# Editing a nanobody against an Oryzias Ig-like domain-containing protein

The target is an Ig-like domain-containing protein from Oryzias: NPFLLIVAHVGQEITLPCRYDSSTNGEIPVCWGRGEIPLFGCRDELLATDGTSVKEESRASSRYQLLGRLDKGDVSLTIRDVREEDAGMYGCRVKIPGMFNDEKYYVDLSVVKAEEEPSTSENNKAAVYRQNQESSSMYGII

The starting nanobody, numbered sequentially along its chain: DVQLVESGGGLVQPGGSLRLSCAASESIVSKNAMAWYRQGPGEQRELVAVITSSGFTNYADSVKGRFTISRDNAKNMVYLLMSNLRPEDTAVYYCNRVEGEPWGQGTQVTVSS

Co-folded model of the target and the binder:
Amino acid sequence: NPFLLIVAHVGQEITLPCRYDSSTNGEIPVCWGRGEIPLFGCRDELLATDGTSVKEESRASSRYQLLGRLDKGDVSLTIRDVREEDAGMYGCRVKIPGMFNDEKYYVDLSVVKAEEEPSTSENNKAAVYRQNQESSSMYGII
Amino acid sequence: DVQLVESGGGLVQPGGSLRLSCAASESIVSKNAMAWYRQGPGEQRELVAVITSSGFTNYADSVKGRFTISRDNAKNMVYLLMSNLRPEDTAVYYCNRVEGEPWGQGTQVTVSS
Repeated sequence: NPFLLIVAHVGQEITLPCRYDSSTNGEIPVCWGRGEIPLFGCRDELLATDGTSVKEESRASSRYQLLGRLDKGDVSLTIRDVREEDAGMYGCRVKIPGMFNDEKYYVDLSVVKAEEEPSTSENNKAAVYRQNQESSSMYGII
Repeated sequence: DVQLVESGGGLVQPGGSLRLSCAASESIVSKNAMAWYRQGPGEQRELVAVITSSGFTNYADSVKGRFTISRDNAKNMVYLLMSNLRPEDTAVYYCNRVEGEPWGQGTQVTVSS
């Protein structure tokens, strides 16, 4: 499987993707957490939805936001003002009705300081790395 | 600032093995994608291997099957086990966070008969 790695610089705003098919089960409750997704819920929960809106009591920091169309299954997590302590693995759980039906998505976030000279000519943009299975010569890192 | 100290390089015959070590001055290894790079004479630094915070690994085609990246989060260490070494593996090897700075001094690997 391809891995998903996002590399951000301190102070950037970045979005960790998570999308599900809302046409089958409608608007589904979701949670985001740090680390591996446990048997139930999310570890170190960052925020959760009831399907239609964010449950405000679940929001761990104002820096965590869902800015996508929740009604269309876009539950991607935006982190504002990224800090070095934000680095690590994130889990998105989509709570599909039924036993053991939940969809689980993982994103690895690395954070580096923003003071290096731009070698890519695109300062302040997060880099996304994926392994493309169609070509073994393609290294998914820019 | 993070300091990175690479070690374990040396002179080795073709077909030999070496294990490189990377010590970071801060607790970055468990949280970040870490990578090994190498730079041969007159060449740009190239990515050789990566390990993500979730444990996924990937390798340059030229080293696939011969090199293994690993880490020890408790010791804040990253390793590169190099097997079946070839003369074209001769380079200075560096570790870092993917797209990170600053760089360490690297460790020289020389594969020669």

All structures and binding outcomes here are computational predictions, and none comes from an assay.

## CDR2 and CDR3

Relative to the starting design, Asn58Trp + Glu99Trp weakens the predicted association. Originally, Asn58 in CDR2 rests against the target's Phe3, while Glu99 in CDR3 touches the target's Val7 and Tyr129 and hydrogen bonds to the latter. The candidate has no reliable pose. Two bulky rings may be hard to accommodate, but neither can be blamed individually.

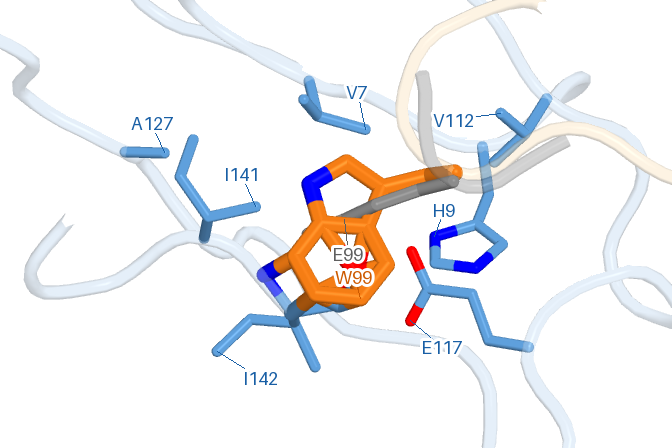
Glu99Trp near the target's Val7, His9 and Ala127, with the old side chain gray, the new one orange and target residues blue. The close-ups each come from a single predicted structure, whose polar contacts are dashed; the discussion ignores those that don't recur across predictions.

With Glu101Tyr in place, the target is predicted to be engaged far better than by the starting design. Glu101 in CDR3 has no consistent partner, whereas tyrosine lies against the target's Glu115. That residue begins a run of three glutamates, so the edit plausibly removes repulsion while adding contact surface. The gain comes even though the binder's Glu99 loses its hydrogen bond. Tyr101 is carried forward.

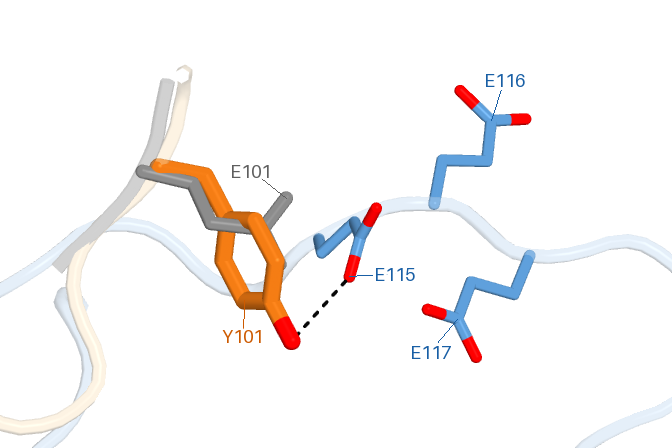
Glu101Tyr beside the target's Glu115, Glu116 and Glu117.

Here's the takeaway for Ser53Arg + Phe56Thr: predicted binding deteriorates sharply. In the best design so far, these CDR2 residues provide a hydrogen bond to the target's Asp108 and a contact with its Gln131, respectively. No dependable pose emerges afterward. Arginine may crowd a site that fits serine, or the lost aromatic surface may matter.

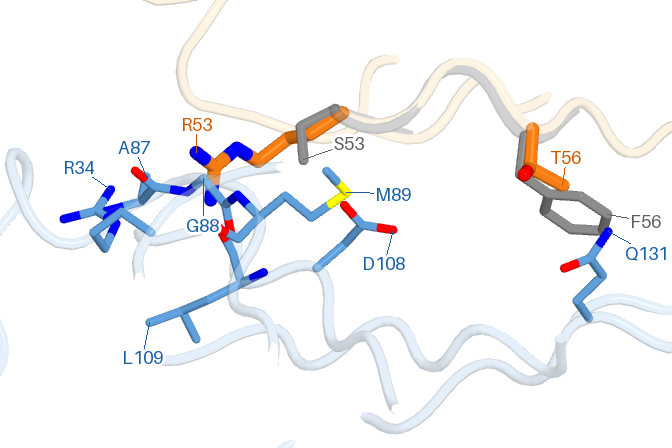
Ser53Arg + Phe56Thr overlaid on the earlier pose, near the target's Met89, Asp108 and Gln131.

For Thr52Val, the predicted binding outlook is positive. Thr52 in CDR2 touches and hydrogen bonds to the target's Asp108. Valine, similar in shape but with a methyl replacing the hydroxyl, gives up that bond and nestles against the target's Phe3, Leu5 and Asp108, which suggests that the site favors nonpolar packing. The pose shifts, and the binder's Glu99 regains its hydrogen bond. Val52 joins Tyr101 in the best design so far.

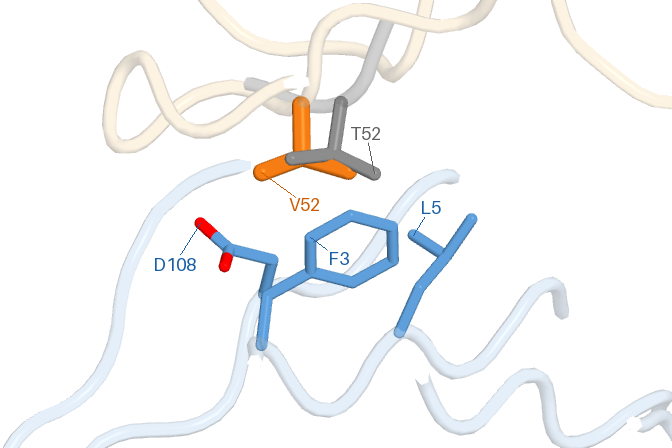
Thr52Val among the target's Phe3, Leu5 and Asp108.

With Ser53Thr + Ser54Asp introduced, the computed affinity falls steeply. Both CDR2 serines hydrogen bond to the target's Asp108. Ser53 also touches the target's Gly88 and bonds to its Met89 backbone, while Ser54 leans on that methionine. The candidate cannot be placed with confidence. An aspartate facing Asp108 would be expected to repel it, although threonine's extra methyl could also interfere.

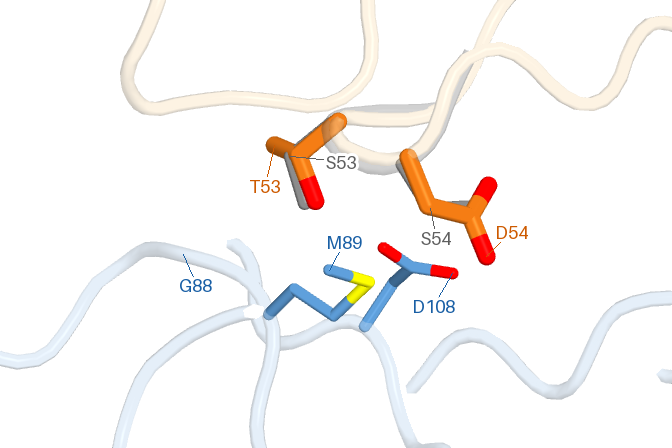
Ser53Thr + Ser54Asp overlaid on the earlier pose, beside the target's Gly88, Met89 and Asp108.

## Charged and aromatic contacts across the loops

Relative to the best design so far, Arg97Lys leaves the predicted association about the same. Arg97 in CDR3 forms a salt bridge with the target's Glu84 and rests on its Val112. Lysine keeps the Val112 contact and trades the bridge for a hydrogen bond to the target's Val111 backbone. Either long, positive side chain seems to serve, and Arg97 stays.

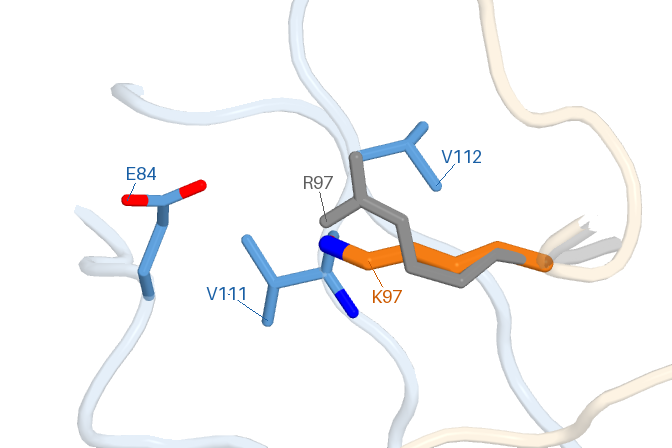
Arg97Lys near the target's Glu84, Val111 and Val112.

With Lys31Thr in place, the modelled engagement is far worse than for the best design so far. In CDR1, both residues touch the target's Ala87 and form a backbone-to-backbone hydrogen bond with its Gly88, so local contacts do not explain the drop. Farther away, the binder's Arg97 loses its salt bridge, and its Val98 and Glu99 lose their interactions with the target's Tyr129. The edit may disturb how the whole binder sits.

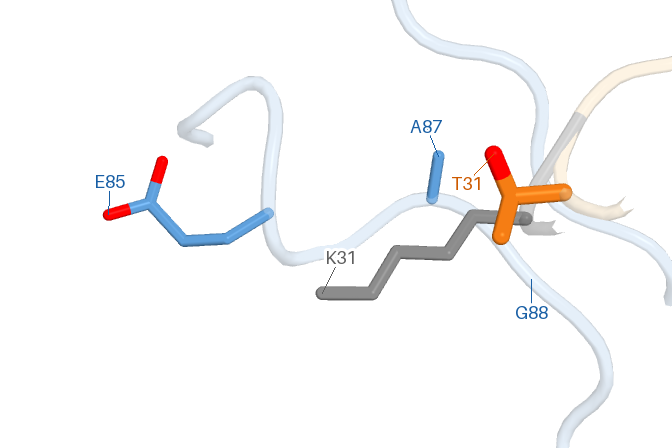
Lys31Thr beside the target's Glu85, Ala87 and Gly88.

The takeaway for Phe56Arg is that predicted binding holds roughly steady. Phe56 now lies against the target's Asn1 and Phe3. Arginine keeps the Phe3 contact and hydrogen bonds to the target's Pro2 backbone, while the binder's Lys31 comes close to the like-charged Arg34 of the target. An aromatic ring appears dispensable here, but Phe56 is retained.

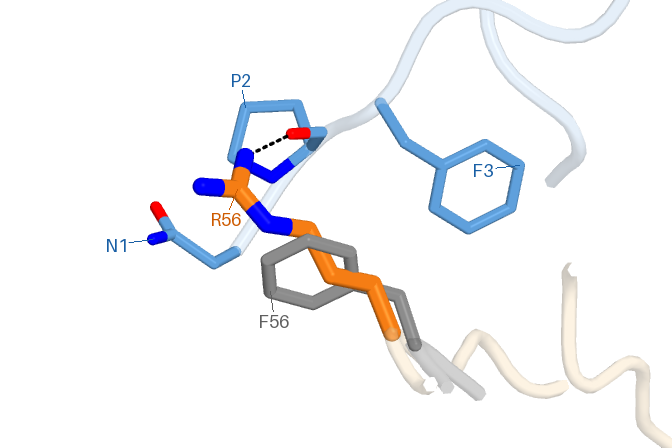
Phe56Arg next to the target's Asn1, Pro2 and Phe3.

For Arg97Tyr, the predicted outlook is strongly negative. Tyrosine still touches the target's Val112 but cannot form the salt bridge to its Glu84, and a new bridge between the binder's Glu26 and the target's Lys113 does not compensate. Since lysine also loses the Glu84 bridge at little cost, the likelier problem is replacing a flexible, positive side chain with a rigid, neutral ring.

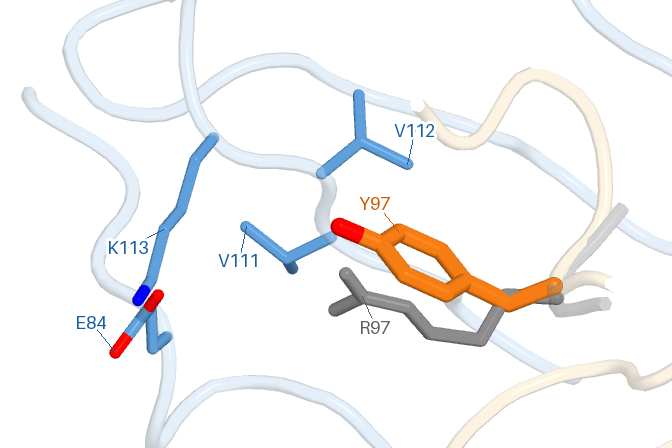
Arg97Tyr near the target's Glu84, Val111, Val112 and Lys113.

## Contacts along the target's strands

With Asn32His + Val52Thr introduced, the predicted affinity drops substantially. Asn32 in CDR1 sits against the target's Ser110 and hydrogen bonds to its Val111 backbone, while the binder's Val52 covers the target's Phe3, Leu5 and Asp108. No trustworthy pose remains. Restoring threonine presumably surrenders the earlier gain, and histidine may fit asparagine's site poorly, but their shares are unknown.

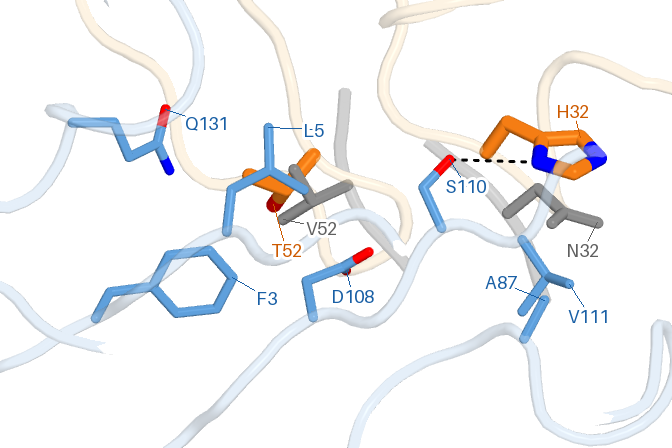
Asn32His + Val52Thr near the target's Phe3, Leu5, Asp108, Ser110 and Val111.

Relative to the best design so far, Val98Tyr greatly weakens the modelled association. Val98 in CDR3 fits against the target's Val7 and Tyr129, whereas the tyrosine candidate has no well-defined pose. This nonpolar spot probably lacks room for a large ring.

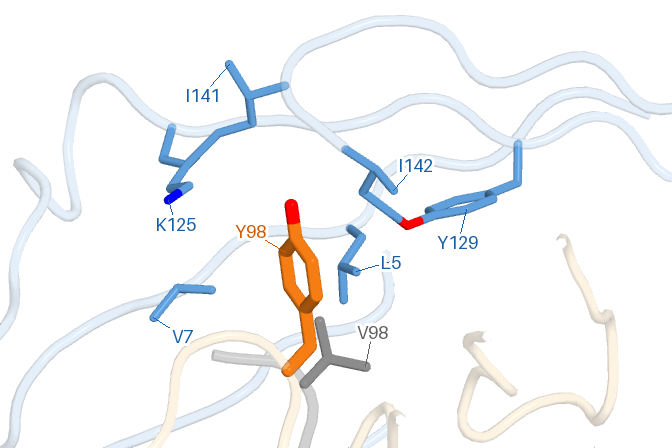
Val98Tyr near the target's Leu5, Val7 and Tyr129.

With Glu99Ser in place, the target is expected to be engaged far worse than by the best design so far. Glu99 touches the target's Val7 and hydrogen bonds to its Tyr129, but serine yields no reliable pose. It may be too short to reach either partner. The hydrogen bond alone is an unlikely explanation, since Glu101Tyr improves the prediction while losing it.

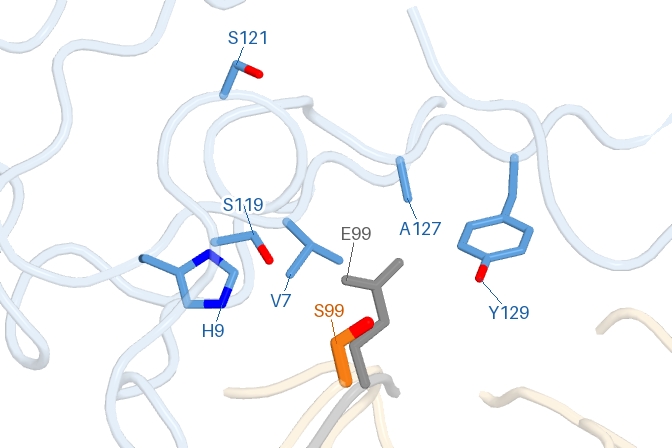
Glu99Ser near the target's Val7, His9 and Tyr129.

## CDR2 and CDR1

Here's the takeaway for Ser53Ala + Asn58Trp: predicted binding improves. Alanine keeps serine's contact with the target's Gly88 but gives up the hydrogen bonds to its Met89 and Asp108. Asn58 touches the target's Phe3 and Gln131, whereas tryptophan touches only Phe3. Aromatic packing may outweigh the lost polar contacts, though neither edit is tested alone. Both are carried forward. Trp58 is evidently acceptable here, which casts suspicion on Trp99 in the first candidate.

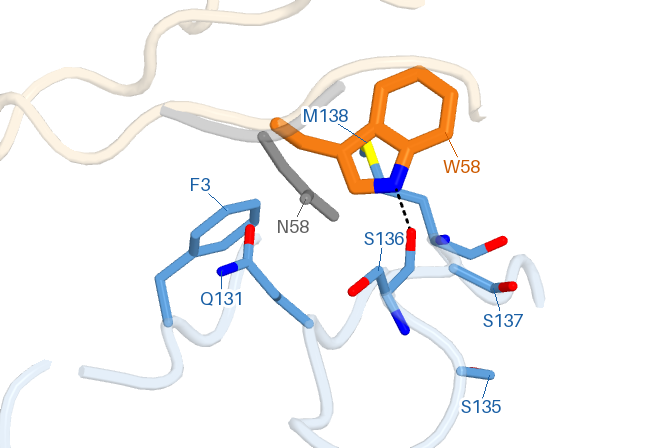
Asn58Trp near the target's Phe3, Gln131 and Met138.

For Lys31Ile, the computed outlook is strongly negative. The binder's Lys31 touches the target's Ala87 and bonds backbone to backbone with its Gly88, while isoleucine gives no credible pose. Like threonine, it is uncharged and branches close to the backbone. Either property could explain why both fare poorly.

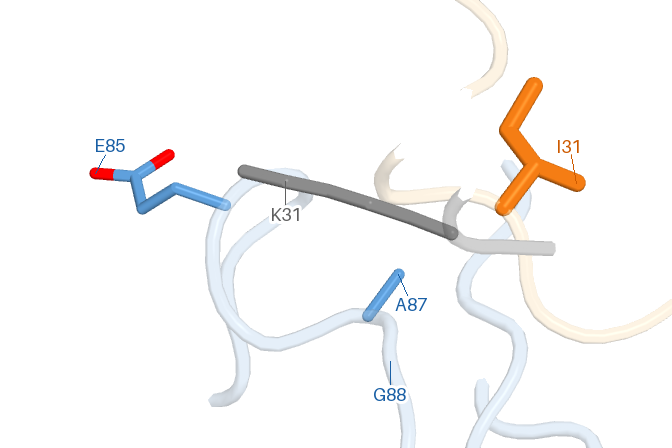
Lys31Ile overlaid on the earlier pose, beside the target's Glu85, Ala87 and Gly88.

With Val52Lys + Ala53Arg introduced, the predicted affinity falls sharply. The binder's Val52 fits against the target's Phe3, Leu5 and Asp108, and its Ala53 against the target's Gly88. The candidate has no dependable pose. Although the acidic Asp108 is nearby, two long, charged side chains probably overfill this closely packed area.

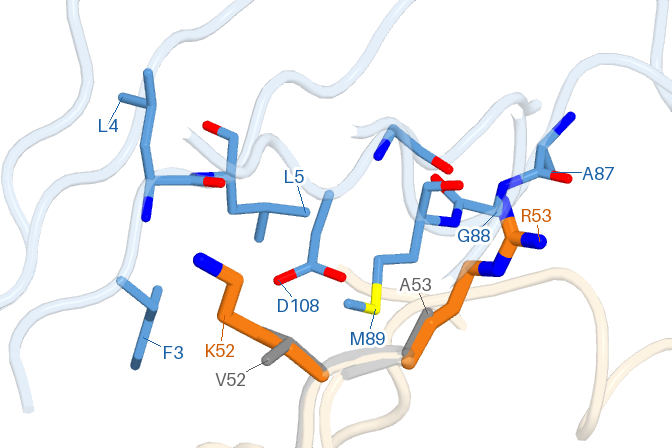
Val52Lys + Ala53Arg overlaid on the earlier pose, near the target's Phe3, Leu5, Gly88 and Asp108.

## What the target wants from a binder

The best design overall carries Thr52Val + Ser53Ala + Asn58Trp + Glu101Tyr. It is predicted to bind far better than the starting nanobody, with a confidently modelled interface.

Its sequence: DVQLVESGGGLVQPGGSLRLSCAASESIVSKNAMAWYRQGPGEQRELVAVIVASGFTWYADSVKGRFTISRDNAKNMVYLLMSNLRPEDTAVYYCNRVEGYPWGQGTQVTVSS

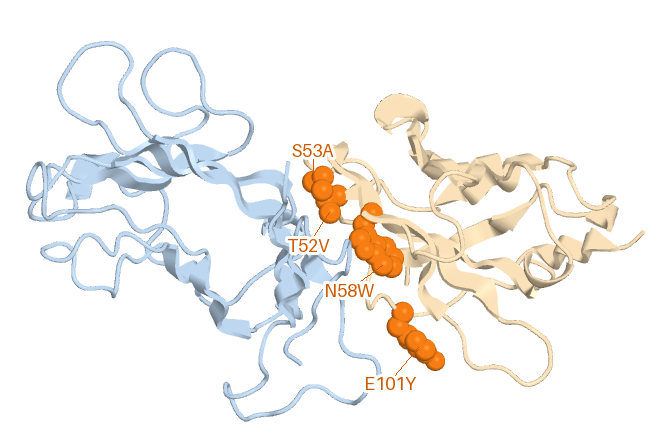
The whole final complex, with the target pale blue, the binder pale orange and side chains that differ from the start shown as orange spheres.

In CDR1, the predictions favor keeping Lys31 against the target's Ala87 and Gly88. The binder's Asn32 and Ala33 anchor the loop through hydrogen bonds to the target's Val111 and Ser110, respectively.

In CDR2, they favor compact, nonpolar Val52 against the target's Phe3 and Leu5, a small residue at 53, and Ser54 as a hydrogen-bond donor to the target's Asp108. The target's Phe3 also accepts phenylalanine or arginine at binder position 56 and tryptophan at 58, the last supported only together with Ala53.

In CDR3, they favor a long, positive side chain at 97, Val98 and Glu99 against the target's Val7 and Tyr129, and tyrosine over glutamate at 101, beside the target's acidic stretch.

The predictions argue against threonine or isoleucine at binder position 31, tyrosine at 97 or 98, and serine at 99. His32, Lys52, Arg53, Thr53, Asp54, Thr56 and Trp99 also warrant caution in the binder, although each appears only in a paired edit.